A tryptophan, the only one in its sequence, lies within the largely helical site that a nanobody is designed to bind on an HPt domain-containing protein from Chitinophaga.

Target sequence: MISIPFDERLDTAILNRVYAGNAQYAEHIFAHYLEGIDQYLTQITVSMKNCDYKQGAITSHLLVNWMNGVGLTELQPILKTMEEQFQQGKKEDLPQSLAALTAAEKEKRPIVEAQHIRLQELLSMR

Starting nanobody: QVQLQESGGGLVQAGGSLRLSCAASGSSITNSRVGWYRQAPGKQREFVAISWMGLPYYAGSVKGRFTISRDNAKNTVYLQMNSLEPEDTAVYYCNVILDGTEYWGQGTQVTVSA

The two are predicted to dock like this:
Amino acid sequence: MISIPFDERLDTAILNRVYAGNAQYAEHIFAHYLEGIDQYLTQITVSMKNCDYKQGAITSHLLVNWMNGVGLTELQPILKTMEEQFQQGKKEDLPQSLAALTAAEKEKRPIVEAQHIRLQELLSMR
Amino acid sequence: QVQLQESGGGLVQAGGSLRLSCAASGSSITNSRVGWYRQAPGKQREFVAISWMGLPYYAGSVKGRFTISRDNAKNTVYLQMNSLEPEDTAVYYCNVILDGTEYWGQGTQVTVSA
Repeated sequence: MISIPFDERLDTAILNRVYAGNAQYAEHIFAHYLEGIDQYLTQITVSMKNCDYKQGAITSHLLVNWMNGVGLTELQPILKTMEEQFQQGKKEDLPQSLAALTAAEKEKRPIVEAQHIRLQELLSMR
Repeated sequence: QVQLQESGGGLVQAGGSLRLSCAASGSSITNSRVGWYRQAPGKQREFVAISWMGLPYYAGSVKGRFTISRDNAKNTVYLQMNSLEPEDTAVYYCNVILDGTEYWGQGTQVTVSA
């Protein structure tokens, strides 16, 4: 069984539990995150602009799962706050929360990218 | 807390099909990693299928024959098993990871006769 070397700046406890050494699955999920994350951040932005609070809450809720998948569990509080703000129609608060989410994800994305490359390298050594 | 109950196991002839169900209660499993594992007599539990973020993944021995799916409205996970072989005989366990906590069902027996 291969031990997956996860970057310590990610939540390694959840990553080790979820993947349990399955590097192929981890690589698949990290690739999925990187391919899709901008679309979902755009979807939240559009939902806020259109006052589509039901869709905004749904997307915020689903993104908690996406952050867990790449070990960015520290972003969960922002997403849970945004989900509540959408559900309660607190449109004055949403721009600040979205800006915080976007800035935090932008800061962390290079770590996710580097981890994805590391997973691909691990798989190619086989 | 999440409670998982499997059903749909039984005896089937080789080449046949079964559909396993795993009903979850206690919490919604919409944002969870769901999966199926199996344990044959005298063997260690082995991975069969998982699905997370809408992306299924299968053990090589079942790829193309088994399909994992879920119905979030019914809070239920499924495993469609086609082209069953005697080597698929095992107790099948439903598995859910939700918010970092792992949950298991009690298992359902699948027996495939030659």

Residues are numbered sequentially along each chain, not by an antibody scheme. All structures and binding changes here are computed predictions, not observations. Each variant is built on and compared with the best design so far, called the reference. The first reference is the starting nanobody, which has no reliably modelled binding mode.

## Variant 1: S32A+W52F+G100S

The predicted effect of S32A+W52F+G100S is favorable for binding, and this variant becomes the reference. A defined complex emerges, with F52 in CDR2 lying against target V18, Y25, N65, N68 and G69 and making a backbone hydrogen bond to Y25. In CDR3, S100 meets target I14 and makes a backbone hydrogen bond to R17, while A32 in CDR1 only grazes target N65. Phenylalanine may fit where tryptophan is too large, but no mutation can be credited individually.

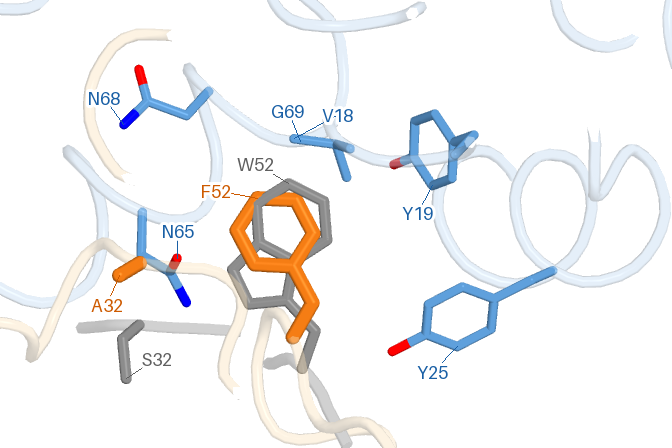
W52F and S32A near target V18, Y25 and N65, with old side chains gray, new ones orange and target residues blue. In every panel, a dashed line is a polar contact in that particular model; the discussion ignores those that don't recur across predictions.

## Variant 2: R33L

In terms of predicted binding, R33L is a step backward from the reference. R33 in CDR1 rests on target V18 and hydrogen-bonds to its backbone. Leucine has no side-chain donor, which may explain why the variant finds no settled placement.

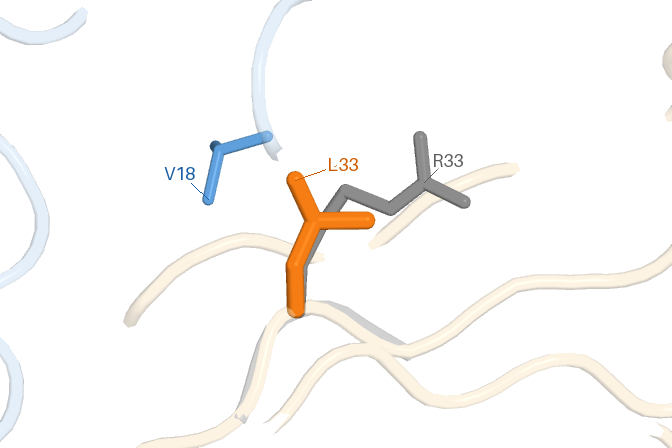
R33L beside target V18, with the variant laid onto the earlier pose.

## Variant 3: R33Y+I97K+E102A

The modelled interaction between the target and the R33Y+I97K+E102A variant suffers greatly, and its geometry becomes uncertain. Besides replacing R33, the variant removes the salt bridge from E102 to target R17 and puts a positive charge where I97 packs against R17 and V18. Any of these could be responsible.

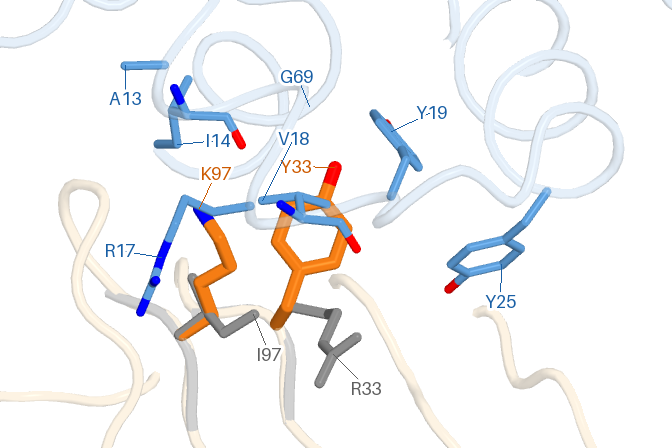
R33Y and I97K near target R17 and V18, with the variant laid onto the earlier pose.

## Variant 4: L55I

Should the binder carry L55I, its affinity is expected to hold roughly steady, so the reference stays. Isoleucine keeps this CDR2 position's backbone hydrogen bond to target Y25 and its packing on I29 and H32. It gives up target H28, and binder M53 loses H32 and Y33, apparently at little cost.

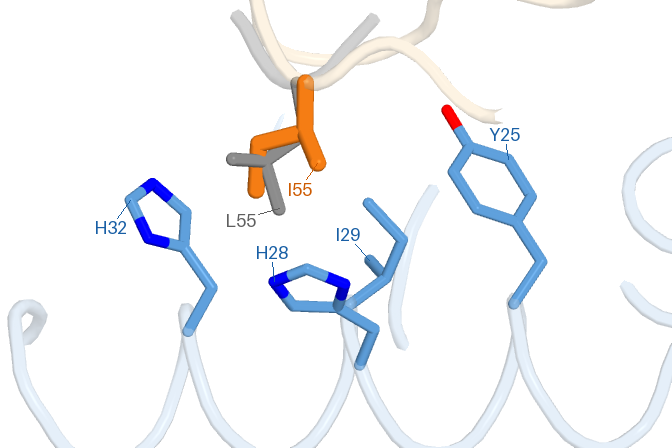
L55I beside target Y25, H28, I29 and H32.

## Variant 5: L55T+I97L

Judged against the reference, the L55T+I97L variant's predicted hold on the target is looser. No dependable complex is modelled. Threonine offers less nonpolar surface to target I29 and H32, and leucine reshapes the side chain facing R17 and V18, but their effects cannot be separated here.

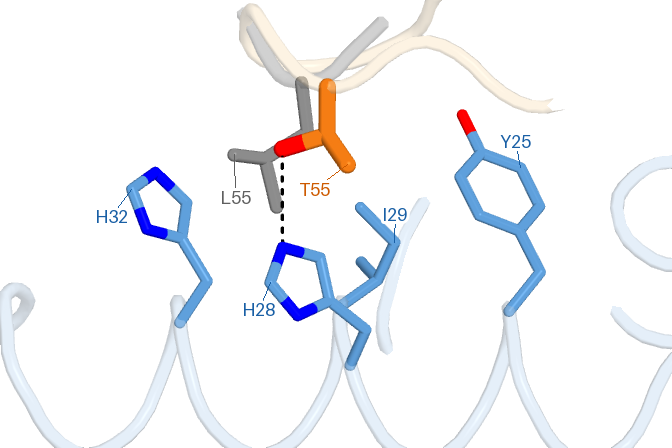
L55T beside target Y25, H28, I29 and H32.

## Variant 6: M53Y

The computed effect of M53Y is strongly unfavorable for binding. M53 in CDR2 nestles among target I29, H32, Y33, N65, G69 and the tryptophan, W66. A rigid ring probably cannot follow this space as flexible methionine does, and the binder loses its defined position.

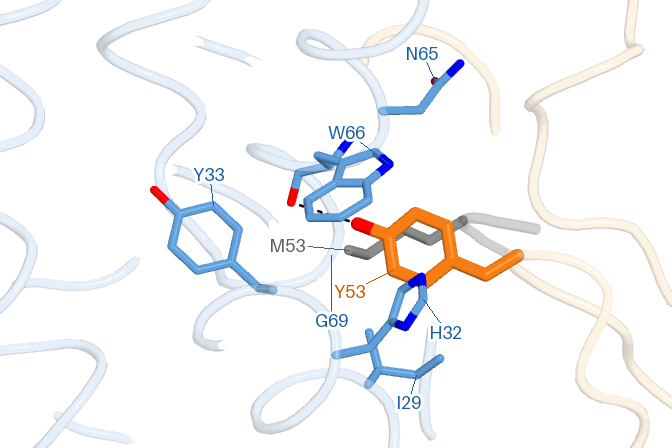
M53Y among target I29, H32, Y33 and W66.

## Variant 7: I97Y+D99E+S100L

For predicted binding, I97Y+D99E+S100L is a long step backward, with no credible placement. All three CDR3 side chains grow. D99 only brushes target N68 in the reference, but I97 and S100 sit against the helix bearing I14, R17 and V18, where crowding is plausible.

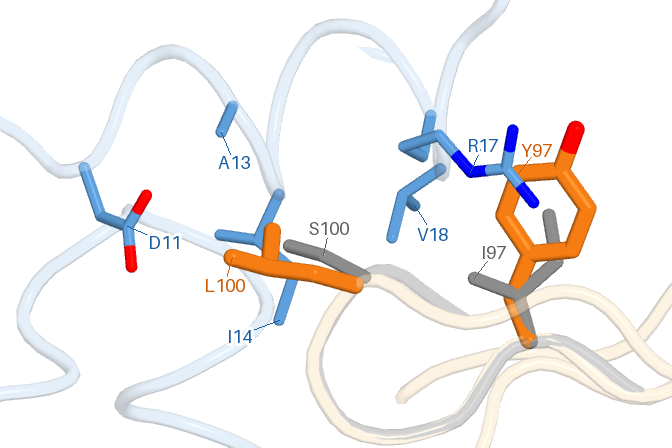
S100L and I97Y near target I14, R17 and V18, with the variant laid onto the earlier pose.

## Variant 8: N31Y

The computed interaction between the target and the N31Y variant benefits greatly, making it the new reference. Asparagine at this CDR1 position touches only target N65, whereas tyrosine also covers I58, H61 and L62, probably burying more nonpolar surface. Binder D99 gains a hydrogen bond to H61 and contact with V64, and binder Y57 reaches N22. F52 and M53 give up some contacts.

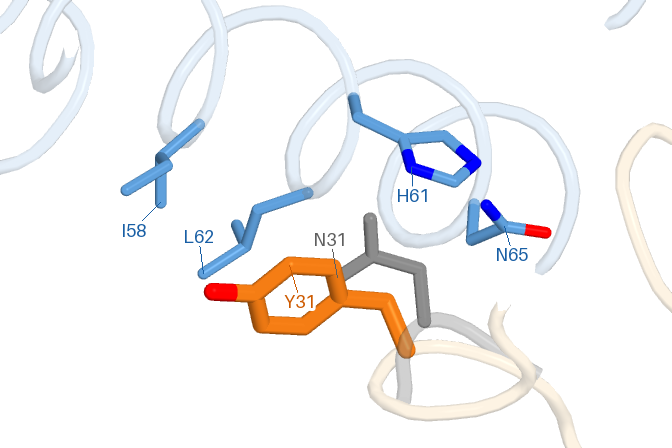
N31Y against target I58, H61, L62 and N65, with the old binder laid onto the new pose.

## Variant 9: I50W

With I50W, the binder's affinity is expected to fall. I50 in CDR2 touches target Y25, and tryptophan adds Y19, A20 and N22. Although M53 recovers its lost contacts, binder D99 lets go of target H61, V64 and Q76. The larger ring may shift the binder at the expense of CDR3.

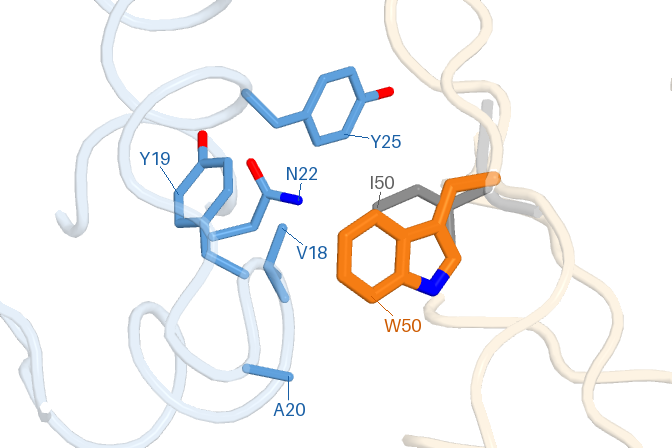
I50W near target Y19, A20, N22 and Y25.

## Variant 10: Y57R+L98D+S100W

Against the reference, the Y57R+L98D+S100W variant's modelled hold is much looser. R57 still meets target N22 and Y25 but lacks tyrosine's hydrogen bond to Q24. D98 gains a hydrogen bond to target N65, and W100 spreads over I14, N68, T73 and Q76. Meanwhile binder I97 leaves R17, and D99 leaves H61 and V64, suggesting that the new contacts displace more useful ones.

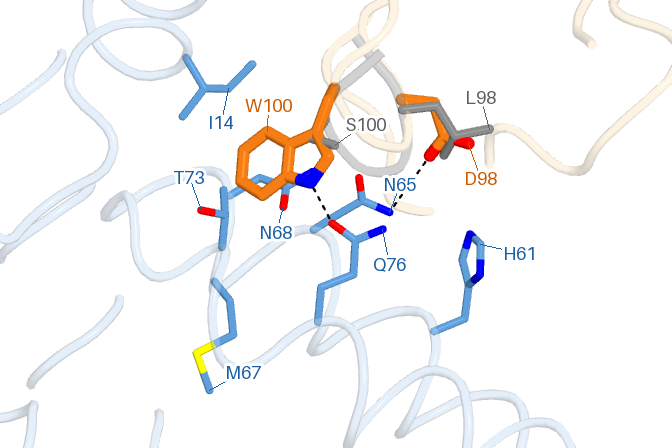
S100W and L98D near target I14, N65, N68 and Q76.

## Variant 11: I97L

The predicted effect of I97L alone is highly unfavorable for binding. Leucine touches target R17 and V18 just as isoleucine does, and binder F52 even regains Y25. The contacts do not explain the loss, though isoleucine's branching near the backbone may help shape CDR3.

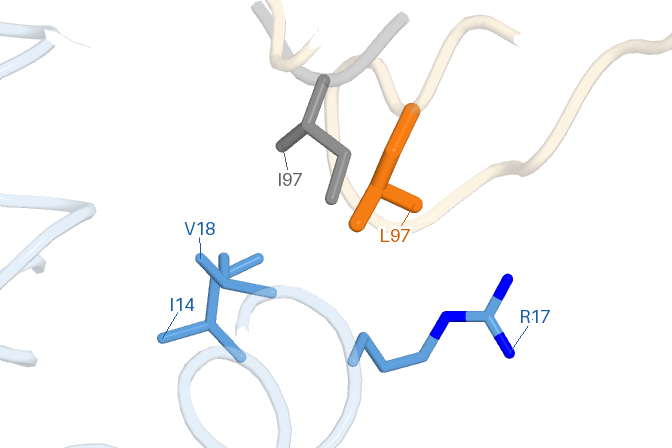
I97L beside target I14, R17 and V18.

## Variant 12: Y31D+A32S+S100G

In predicted binding, Y31D+A32S+S100G falls far behind the reference, and the complex is no longer well defined. A small charged group replaces the ring covering target I58 and L62. Positions 32 and 100 revert to their starting residues, the latter replacing a serine that hydrogen-bonds to target Q76. The blame cannot be apportioned.

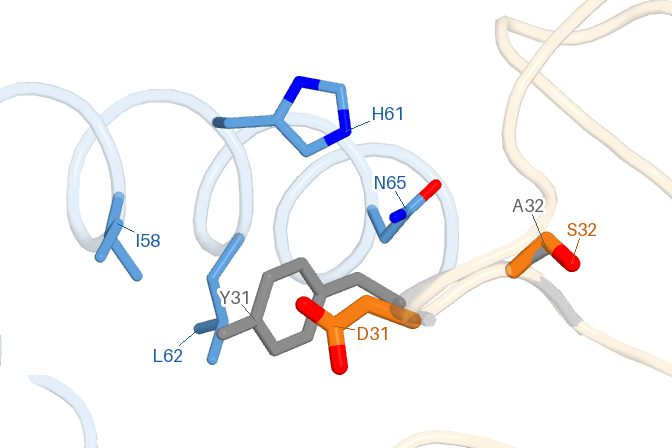
Y31D and A32S near target I58, H61, L62 and N65.

## Variant 13: M53F+L98D

The modelled interaction between the target and the M53F+L98D variant suffers. F53 keeps target W66 but trades I29 and H32 for L62 and N65. D98 hydrogen-bonds to target H61 and N65, which leucine scarcely reaches, yet neighboring D99 loses its bonds to the same pair. Those bonds thus only change hands, while binder Y31 also loses N65.

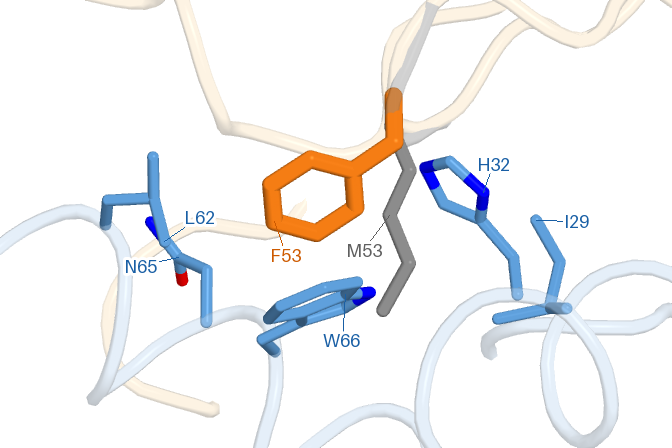
M53F among target I29, H32, L62, N65 and W66.

## Variant 14: Y31G+L98N

Should the binder carry Y31G+L98N, its affinity is predicted to rise, and this variant becomes the reference. G31 only skims the target, but binder S28 now rests on H61 with a backbone hydrogen bond, and T30 packs against L62. N98 hydrogen-bonds to target N65, while D99 gives up its previous contacts with H61, V64 and N65. Glycine may let CDR1 settle closer, although the two mutations share the result.

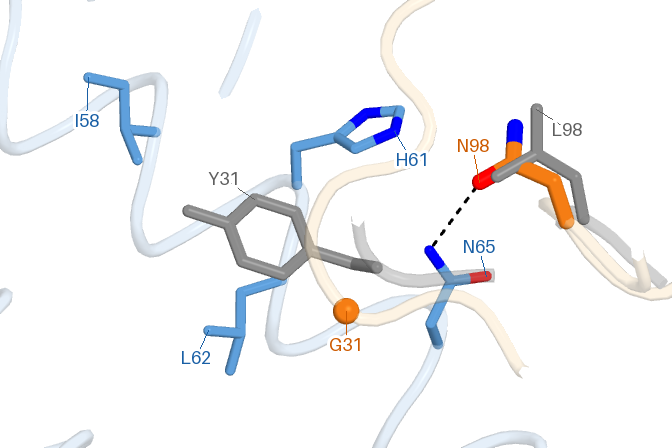
Y31G and L98N near target I58, H61, L62 and N65.

## Variant 15: M53F

Compared with the reference, the M53F variant's computed hold is far looser. Phenylalanine still touches target H32 and W66 and adds L62, but loses I29, Y33 and the backbone hydrogen bond to H32. Together with M53Y, this suggests that an aromatic ring fits this space poorly.

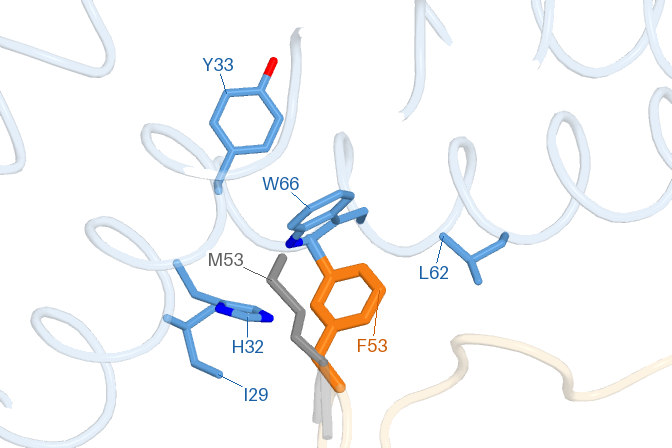
M53F among target I29, H32, Y33, L62 and W66.

## Variant 16: G31I

The modelled effect of G31I is sharply unfavorable for binding. Isoleucine packs against target H61 and N65, but the contacts of binder S28 and T30 with H61 and L62 disappear. It seems to hold the loop away without supplying the broad coverage of tyrosine.

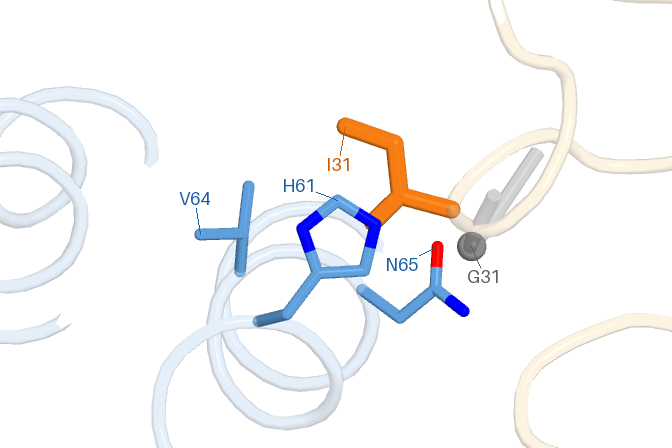
G31I near target H61, V64 and N65, with the old binder laid onto the new pose.

## Variant 17: G31L+F52E+N98E

In terms of predicted binding, G31L+F52E+N98E is a major step backward and leaves no trustworthy placement. It adds bulk at position 31, replaces the asparagine bonded to target N65, and puts a charge where F52 meets V18, Y25 and I29. Burying that charge is probably costly, but its effect is not isolated.

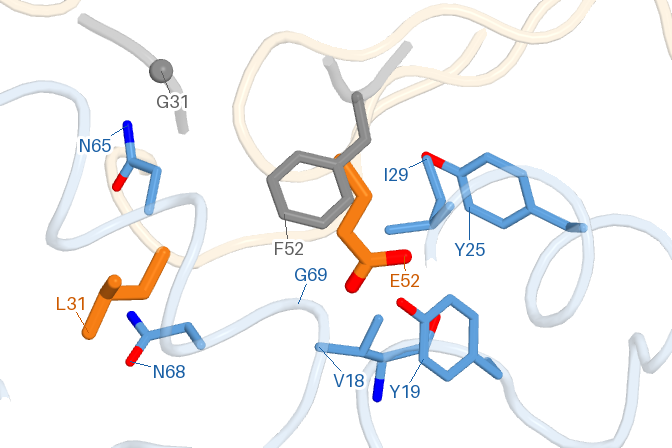
F52E and G31L near target V18, Y25, I29 and N65.

## What the predictions favor

The best design is variant 14, which carries N31G+S32A+W52F+L98N+G100S. It has a confidently modelled interface and is predicted to bind far better than the starting nanobody.

Final nanobody: QVQLQESGGGLVQAGGSLRLSCAASGSSITGARVGWYRQAPGKQREFVAISFMGLPYYAGSVKGRFTISRDNAKNTVYLQMNSLEPEDTAVYYCNVINDSTEYWGQGTQVTVSA

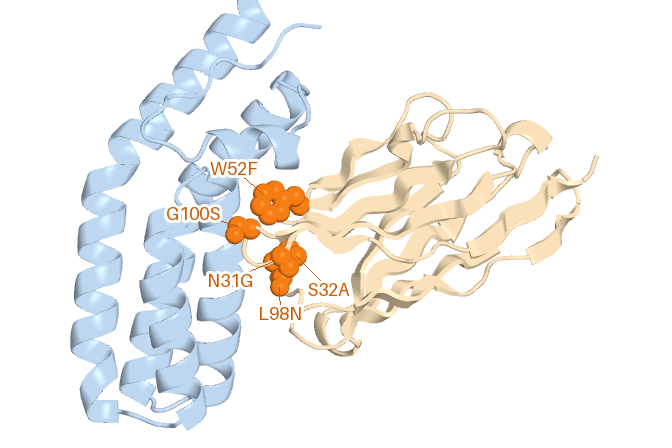
The final complex, with the target pale blue, the binder pale orange and side chains that differ from the start as orange spheres.

The predictions favor a nonpolar CDR2 core on the surface formed by target V18, Y25, I29, H32 and W66. It uses phenylalanine at binder position 52, flexible methionine at 53 and leucine or isoleucine at 55, with I50 and Y57 flanking target Y25. Around target R17 and V18, they favor arginine at 33 as a hydrogen-bond donor and specifically isoleucine at 97, accompanied by a small S100 and an acidic E102.

Target H61 and L62 can be covered either by tyrosine at binder position 31 or, in the best design, by S28 and T30 with glycine at 31. That arrangement comes with N98 hydrogen-bonded to target N65 and D99 in a salt bridge with K80. The predictions disfavor aromatic rings at 53, tryptophan at 50, leucine at 33 or 97, and isoleucine at 31. Added bulk that gains local contacts while dislodging others is generally best avoided.